Side-chain swaps in a minibinder against a bacterial PTS subunit IIB

The binder covers an acidic helix of the target that also presents nonpolar side chains, together with neighbouring loops rich in charged residues and histidine. The target is subunit IIB of a bacterial PTS mannose/fructose/sorbose transporter, and the binder is a 64-residue design that meets it with two helices.

Target sequence: MPLEMIRIDDRLIHGQVVVGWCPVLKPDRLILCDDEVAQSEWEAEIYKDAASDYQTSIYTVAEAAAALRSEQFKNEKLFLIVGSPEVIVRLTDLGLKINKVIVGGMHHQPGKRKILDFVYIDDRDLEYFRVLTERQVSLEAKDVPTCKSFDLAKKLGLN

Starting design: VKREEIIEKAEETASRIFKRQFRRFIYNYGQGKITRATESEIRDLHFITALITKLAVRKLRRLQ

All structures here, and all judgements of whether binding rises, falls or holds, are computed rather than measured. Each step alters the baseline, the best design so far.

Step 1. With binder lysine 9 to phenylalanine and leucine 55 to tyrosine introduced, predicted affinity falls sharply. In the baseline both residues rest against target Trp42, and Leu55 also meets target Glu45 and Ile46. The variant cannot be placed reliably on the target. The new rings may crowd the tryptophan, though neither can be blamed alone. Both swaps are dropped.

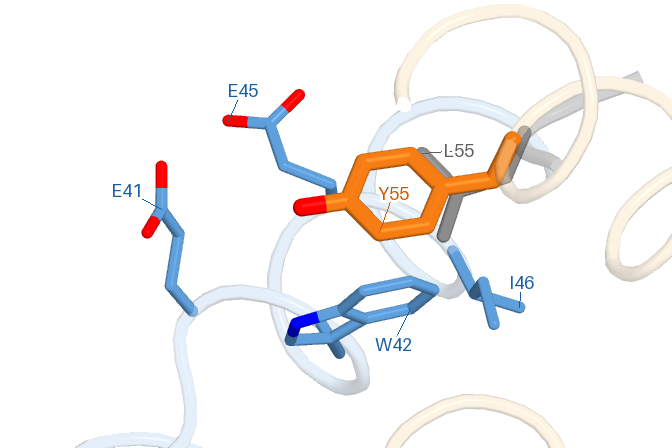
Leucine 55 to tyrosine near target Glu41, Trp42, Glu45 and Ile46, with the old side chain gray, the new one orange and target residues blue. Only one of the repeated predictions is pictured each time, with dashes for its possible hydrogen bonds; the text goes by what most predictions agree on, which may be fewer bonds.

Step 2. Once phenylalanine 47 to tyrosine is in the binder's second helix, affinity is expected to be higher. The ring still lies against target Ala50, and its added hydroxyl hydrogen-bonds to the backbone of target Asp49, a plausible source of the gain. Binder Arg20 also picks up a salt bridge to target Glu36, while binder Arg58 loses one to Asp49. This becomes the baseline.

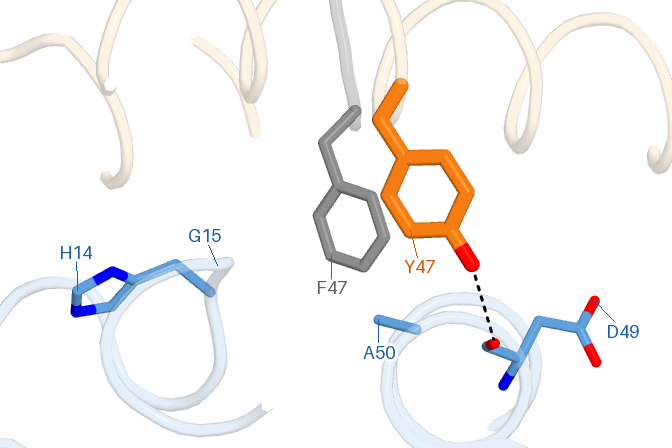
Phenylalanine 47 to tyrosine beside target His14, Gly15, Asp49 and Ala50.

Step 3. There is reason to expect that leucine 55 to phenylalanine makes binding weaker. The ring touches the same target residues, Trp42, Glu45 and Ile46, but binder Arg58 and Lys59 lose their salt bridges to Glu45, as does binder Arg20 to Glu36. The extra bulk probably disturbs the fit between the helices. Leucine stays.

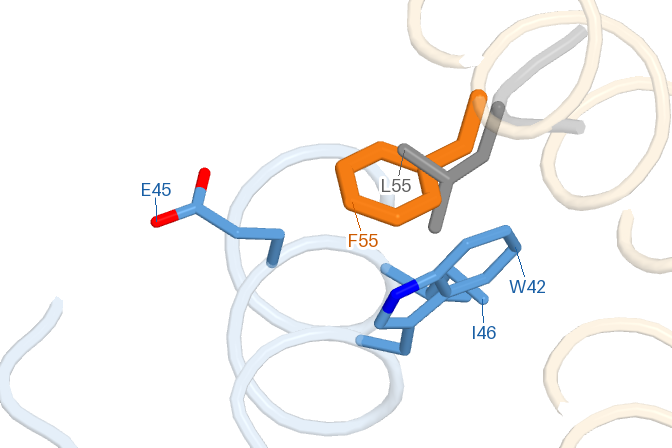
Leucine 55 to phenylalanine against target Trp42, Glu45 and Ile46.

Step 4. With tyrosine 27 to arginine in the first helix, predicted affinity holds about steady. Contact with target Pro110 gives way to packing and hydrogen bonding with target His108, while binder Lys59 loses its salt bridge to target Glu45. Gains and losses seem to balance, and the baseline is unchanged.

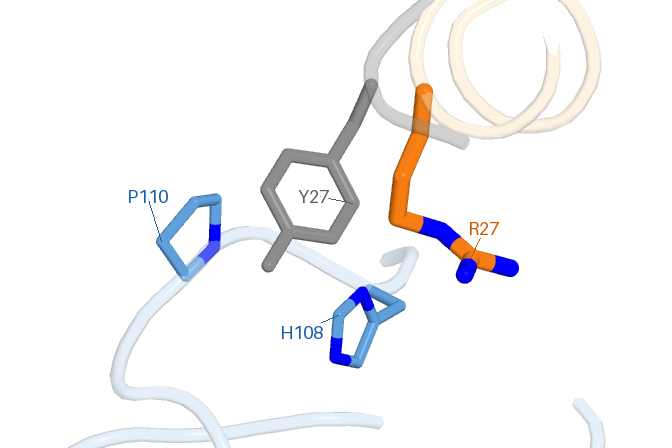
Tyrosine 27 to arginine near target His108 and Pro110.

Step 5. Once lysine 54 to arginine and arginine 58 to lysine are in the sequence, modelled affinity is essentially unchanged. Binder position 54 has no lasting target contact either way, and position 58 keeps its salt bridge to target Glu45, although binder Lys59 loses its own. Either positive side chain appears to serve. Neither swap is kept.

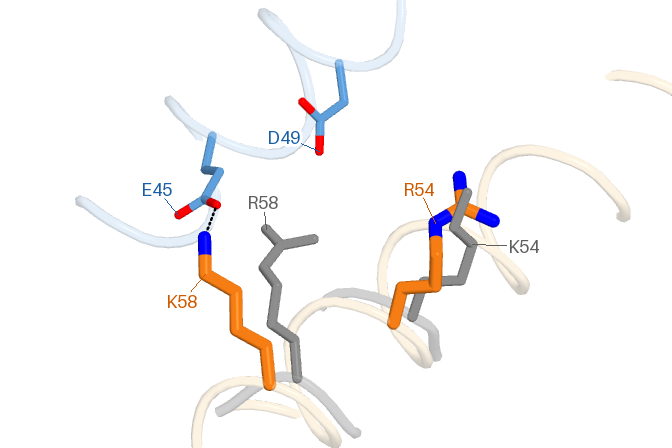
Arginine 58 to lysine and lysine 54 to arginine, with target Glu45 and Asp49.

Step 6. Arginine 24 to threonine with leucine 55 to phenylalanine is expected to weaken binding. Binder Arg24 only grazes target His108, whereas threonine settles against His107 and His108 and hydrogen-bonds to the latter's backbone. However, Phe55 loses touch with target Glu45, and binder Arg23 lets go of target Asp10. Phe55 already lowers the prediction alone, so threonine need not be at fault. The baseline stands.

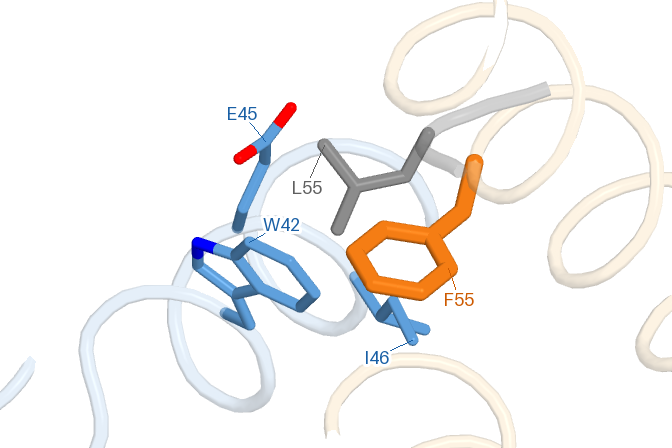
Leucine 55 to phenylalanine with target Trp42, Glu45 and Ile46.

Step 7. With lysine 9 to isoleucine and arginine 20 to tyrosine introduced, predicted affinity drops steeply. No dependable model of the complex emerges. In the baseline, binder Arg20 lies along target Arg11 and Leu12, forms salt bridges to Glu36 and Glu43, and hydrogen-bonds to target Tyr47. A neutral ring cannot replace that charge, though altering Lys9 beside target Trp42 may also contribute. Both swaps are discarded.

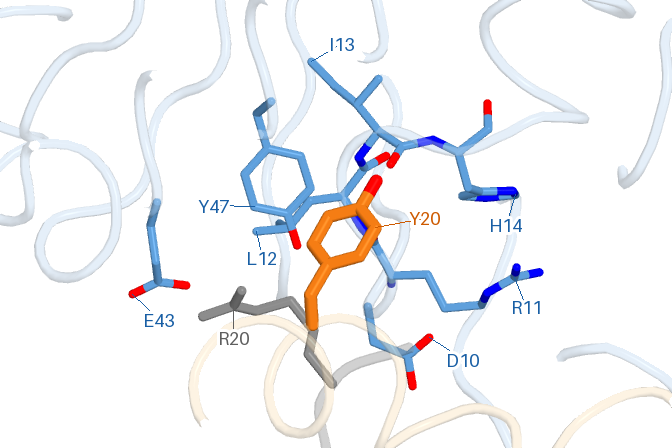
Arginine 20 to tyrosine, laid onto the earlier design's pose, near target Asp10, Arg11, Leu12, Glu43 and Tyr47.

Step 8. Once arginine 20 to proline and lysine 59 to isoleucine are in place, affinity is expected to be much lower. Again the binder's position is uncertain. The swaps remove the positive charges facing target Glu36 and Glu43 at one site and target Glu41 and Glu45 at the other, and proline may also distort the first helix. The baseline stays.

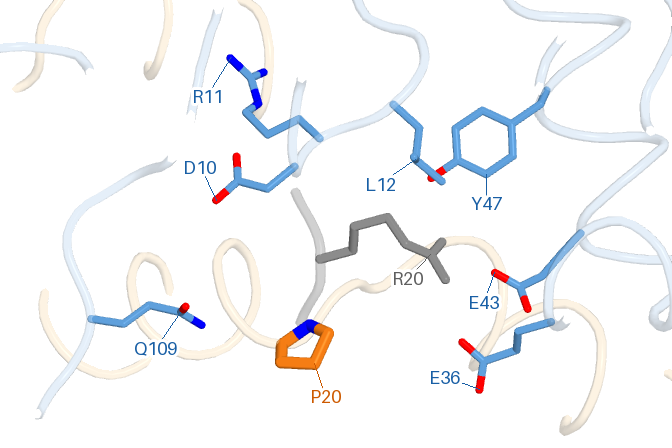
Arginine 20 to proline, laid onto the earlier design's pose, near target Arg11, Leu12, Glu36, Glu43 and Tyr47.

Step 9. There is reason to expect that arginine 16 to lysine with tyrosine 47 to methionine makes binding stronger. Binder position 16 shifts its salt bridge from target Glu43 to Glu36. Met47 keeps the contact with target Ala50 but gives up the hydrogen bond to target Asp49, so that bond appears dispensable. The contacts do not clearly explain the gain. Both swaps enter the baseline.

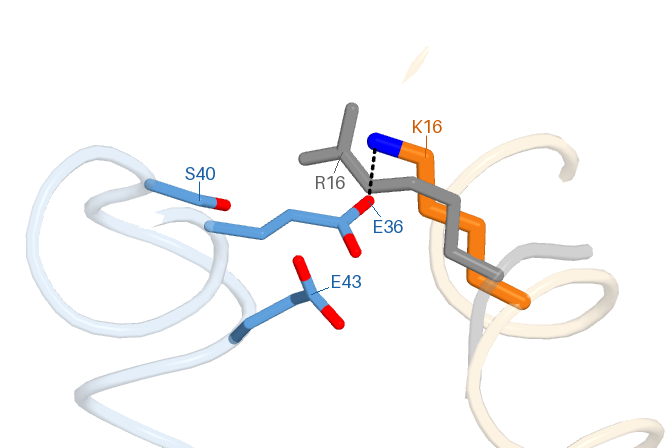
Arginine 16 to lysine near target Glu36, Ser40 and Glu43.

Step 10. With arginine 23 to aspartate and leucine 55 to tyrosine introduced, computed affinity falls a long way. Binder Arg23 holds target Asp10 by a salt bridge and a backbone hydrogen bond; aspartate loses both, brings a like charge and merely brushes target Gln109. Tyr55 hydrogen-bonds to target Glu41 but leaves Ile46. Either change could be costly, and neither is kept.

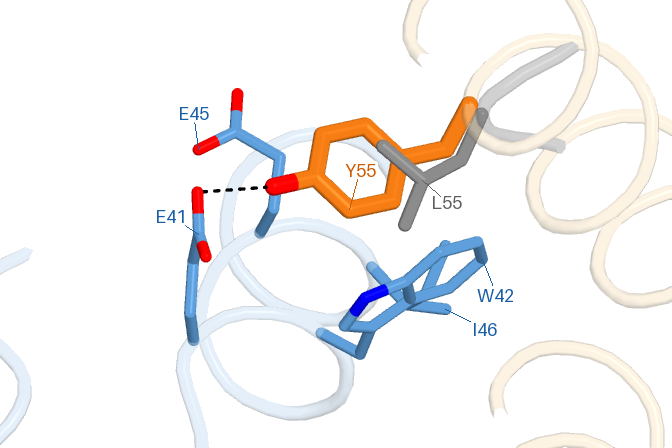
Leucine 55 to tyrosine among target Glu41, Trp42, Glu45 and Ile46.

Step 11. Once lysine 16 to leucine and glutamine 21 to lysine are in the sequence, predicted affinity is far lower. Leu16 touches target Glu43 but cannot form the salt bridge to Glu36. Lys21 retains a hydrogen bond to the backbone of target Ile13, while losing glutamine's bonds to target Arg11 and Tyr47. A positive charge near Arg11 may add to the penalty. The baseline is unchanged.

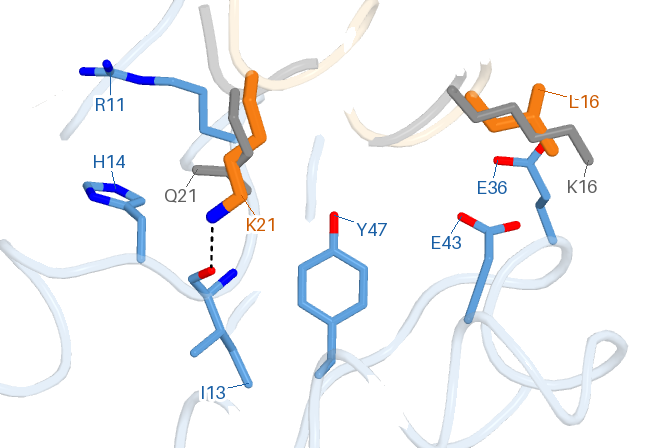
Glutamine 21 to lysine and lysine 16 to leucine, with target Arg11, Ile13, Glu36, Glu43 and Tyr47.

Step 12. Isoleucine 6 to tryptophan with lysine 59 to methionine is expected to make binding much weaker. Both original residues flank target Trp42, and Lys59 also pairs with target Glu41. The variant has no trustworthy placement, so added bulk and lost charge remain only possible causes. Both swaps are dropped.

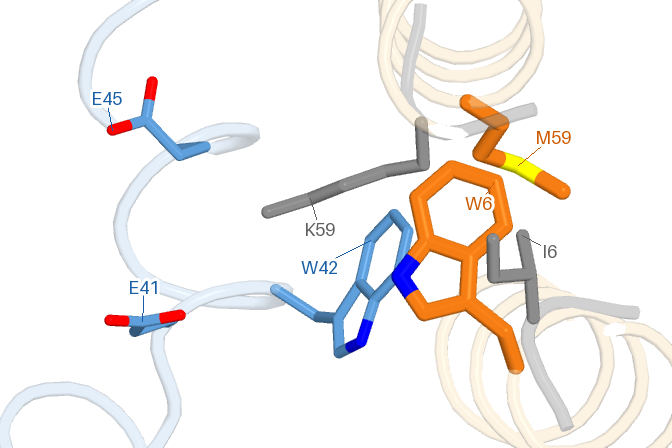
Lysine 59 to methionine and isoleucine 6 to tryptophan around target Glu41, Trp42 and Glu45.

Step 13. With glutamine 21 to phenylalanine and glutamate 39 to glutamine introduced, predicted affinity falls. Phe21 lies against target Arg11 and His14, but the glutamine's side-chain hydrogen bonds are gone. Binder Asp44 loses its salt bridge to Arg11, and binder Arg24 comes close to that same positive residue, suggesting repulsion. Binder position 39 makes no consistent contact before or after. The baseline stands.

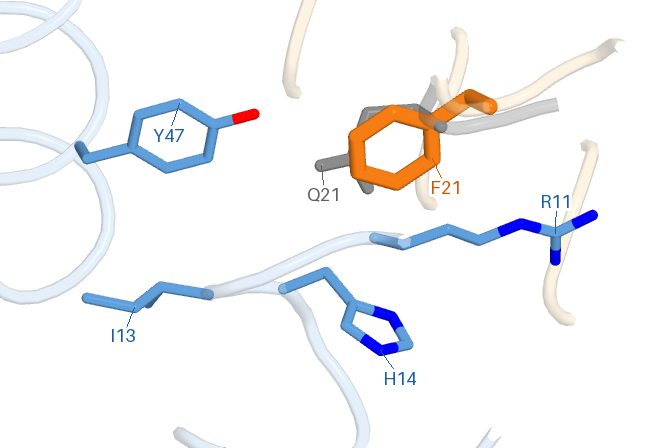
Glutamine 21 to phenylalanine near target Arg11, Ile13, His14 and Tyr47.

Step 14. Once isoleucine 48 to phenylalanine is in the second helix, affinity is expected to be higher. The isoleucine has no stable contact with the target, whereas the ring reaches target Ile46, Tyr47 and Ala50. It probably fills unused nonpolar space, so bulk helps here as it does not at binder position 55. Phe48 joins the baseline.

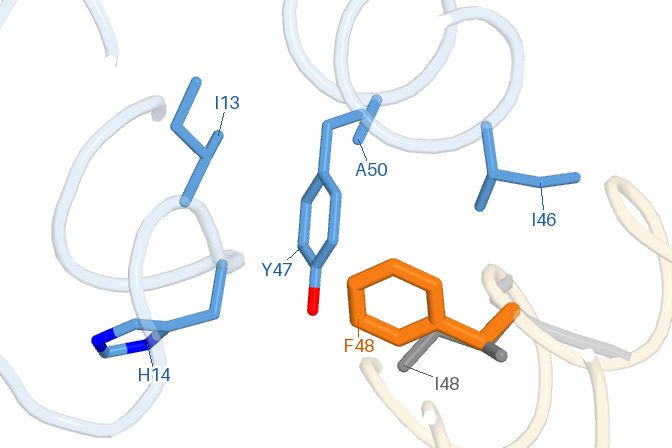
Isoleucine 48 to phenylalanine among target Ile13, His14, Ile46, Tyr47 and Ala50.

Step 15. There is reason to expect that glutamine 21 to tyrosine with arginine 24 to aspartate strengthens binding. Tyr21 trades side-chain hydrogen bonds for packing against target Arg11 and His14, much as Phe21 does in step 13. This time binder position 24, previously without a settled contact, forms a salt bridge to Arg11 and lies against target His107 and His108. Binder Glu41 also pairs with Arg11, while binder Asp44 moves to His14. The charge reversal may be what makes a ring workable, but neither swap is tested alone. Both are carried forward.

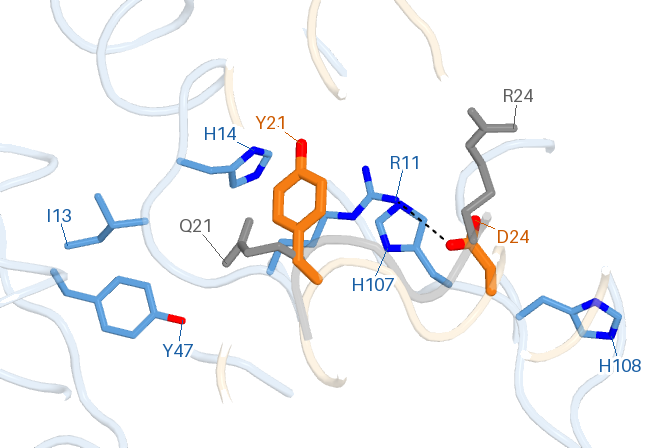
Glutamine 21 to tyrosine and arginine 24 to aspartate, with target Arg11, His14, His107 and His108.

Step 16. With lysine 16 to tyrosine and leucine 55 to tryptophan introduced, predicted affinity falls sharply. The modelling gives no reliable arrangement of the partners. Binder Lys16, now resting on target Glu43, loses its charge, and a still larger ring replaces the leucine beside target Trp42 and Ile46. Crowding would fit the earlier swaps at position 55, but the effects cannot be separated. Neither is kept.

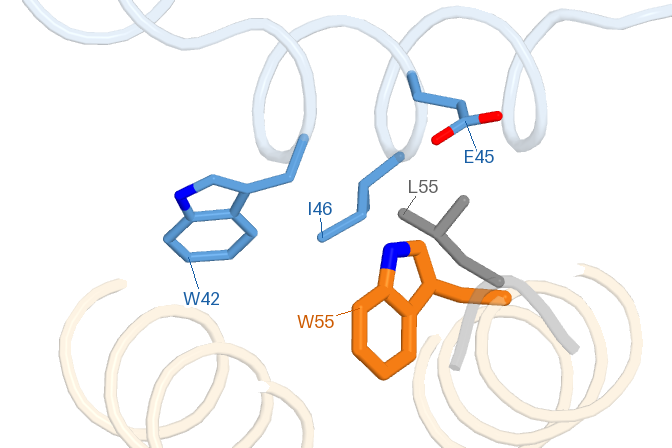
Leucine 55 to tryptophan beside target Trp42, Glu45 and Ile46.

Step 17. Once arginine 20 to tyrosine is in the sequence on its own, modelled affinity is lower. The ring meets target Asp10, and its backbone hydrogen-bonds to target Arg11, but the links to target Glu36, Glu43 and Tyr47 disappear. Binder Tyr21 also slips off target His14. This supports a preference for arginine's long, charged side chain, and Arg20 stays.

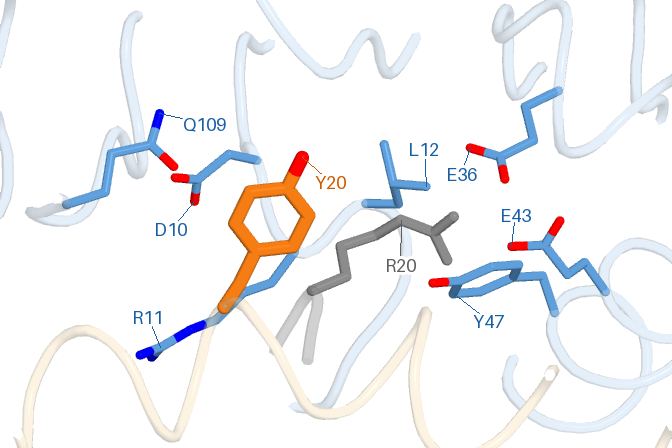
Arginine 20 to tyrosine near target Asp10, Arg11, Leu12, Glu36, Glu43 and Tyr47.

Step 18. Serine 40 to glutamate with glutamate 41 to isoleucine is expected to leave binding about the same. Binder Glu40 gains a hydrogen bond to target Gln16, where serine has no regular contact, while Ile41 still touches target Arg11 without the salt bridge. Binder Arg20 exchanges its links to target Glu43 and Tyr47 for one to the Asp10 backbone. The changes appear to cancel, and the baseline stays.

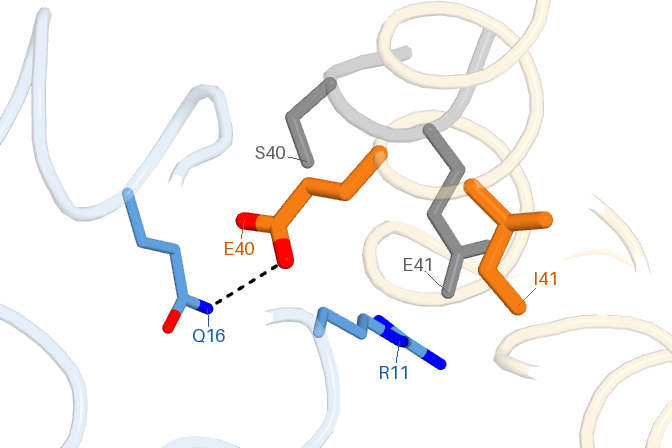
Glutamate 41 to isoleucine and serine 40 to glutamate, with target Arg11 and Gln16.

The best design overall comes from step 15 and carries Lys16, Tyr21, Asp24, Met47 and Phe48. Its interface is modelled with confidence, and it is predicted to bind far better than the starting design.

Final design: VKREEIIEKAEETASKIFKRYFRDFIYNYGQGKITRATESEIRDLHMFTALITKLAVRKLRRLQ

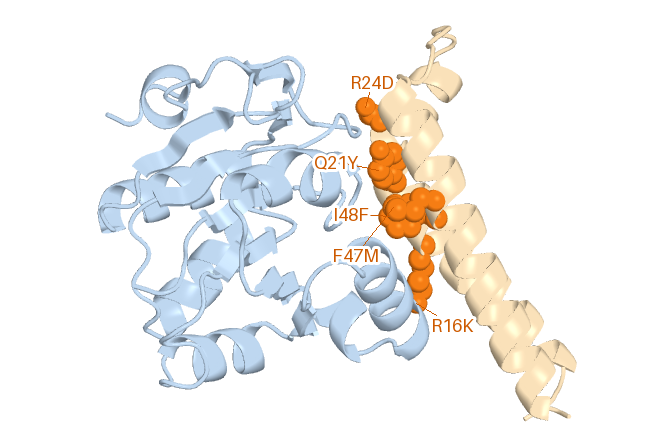
The whole final complex, with the target pale blue, the binder pale orange and side chains that differ from the start as orange spheres.

On the target's helix, the predictions favor a close nonpolar fit. Binder Ile6, Lys9, Ala10, Thr13, Leu55 and Lys59 surround target Trp42, while binder Ile17, Leu51 and Ile52 cover Ile46. Phenylalanine at binder position 48 extends this patch, and methionine at 47 suits target Ala50.

Around that patch they favor matched charges: binder Arg20 for target Glu36 and Glu43, Arg23 for target Asp10, and positive residues at binder positions 16, 58 and 59 along the acidic helix. Target Arg11 is best served by tyrosine at binder position 21 together with aspartate at 24. Binder positions 27, 40, 41 and 54 look more tolerant.

The predictions argue against aromatic rings at binder position 55 and against replacing Arg20. On the weaker evidence of paired swaps, they also discourage added bulk beside target Trp42, removing the positive charges that face the target's acids, and placing a positive charge next to target Arg11.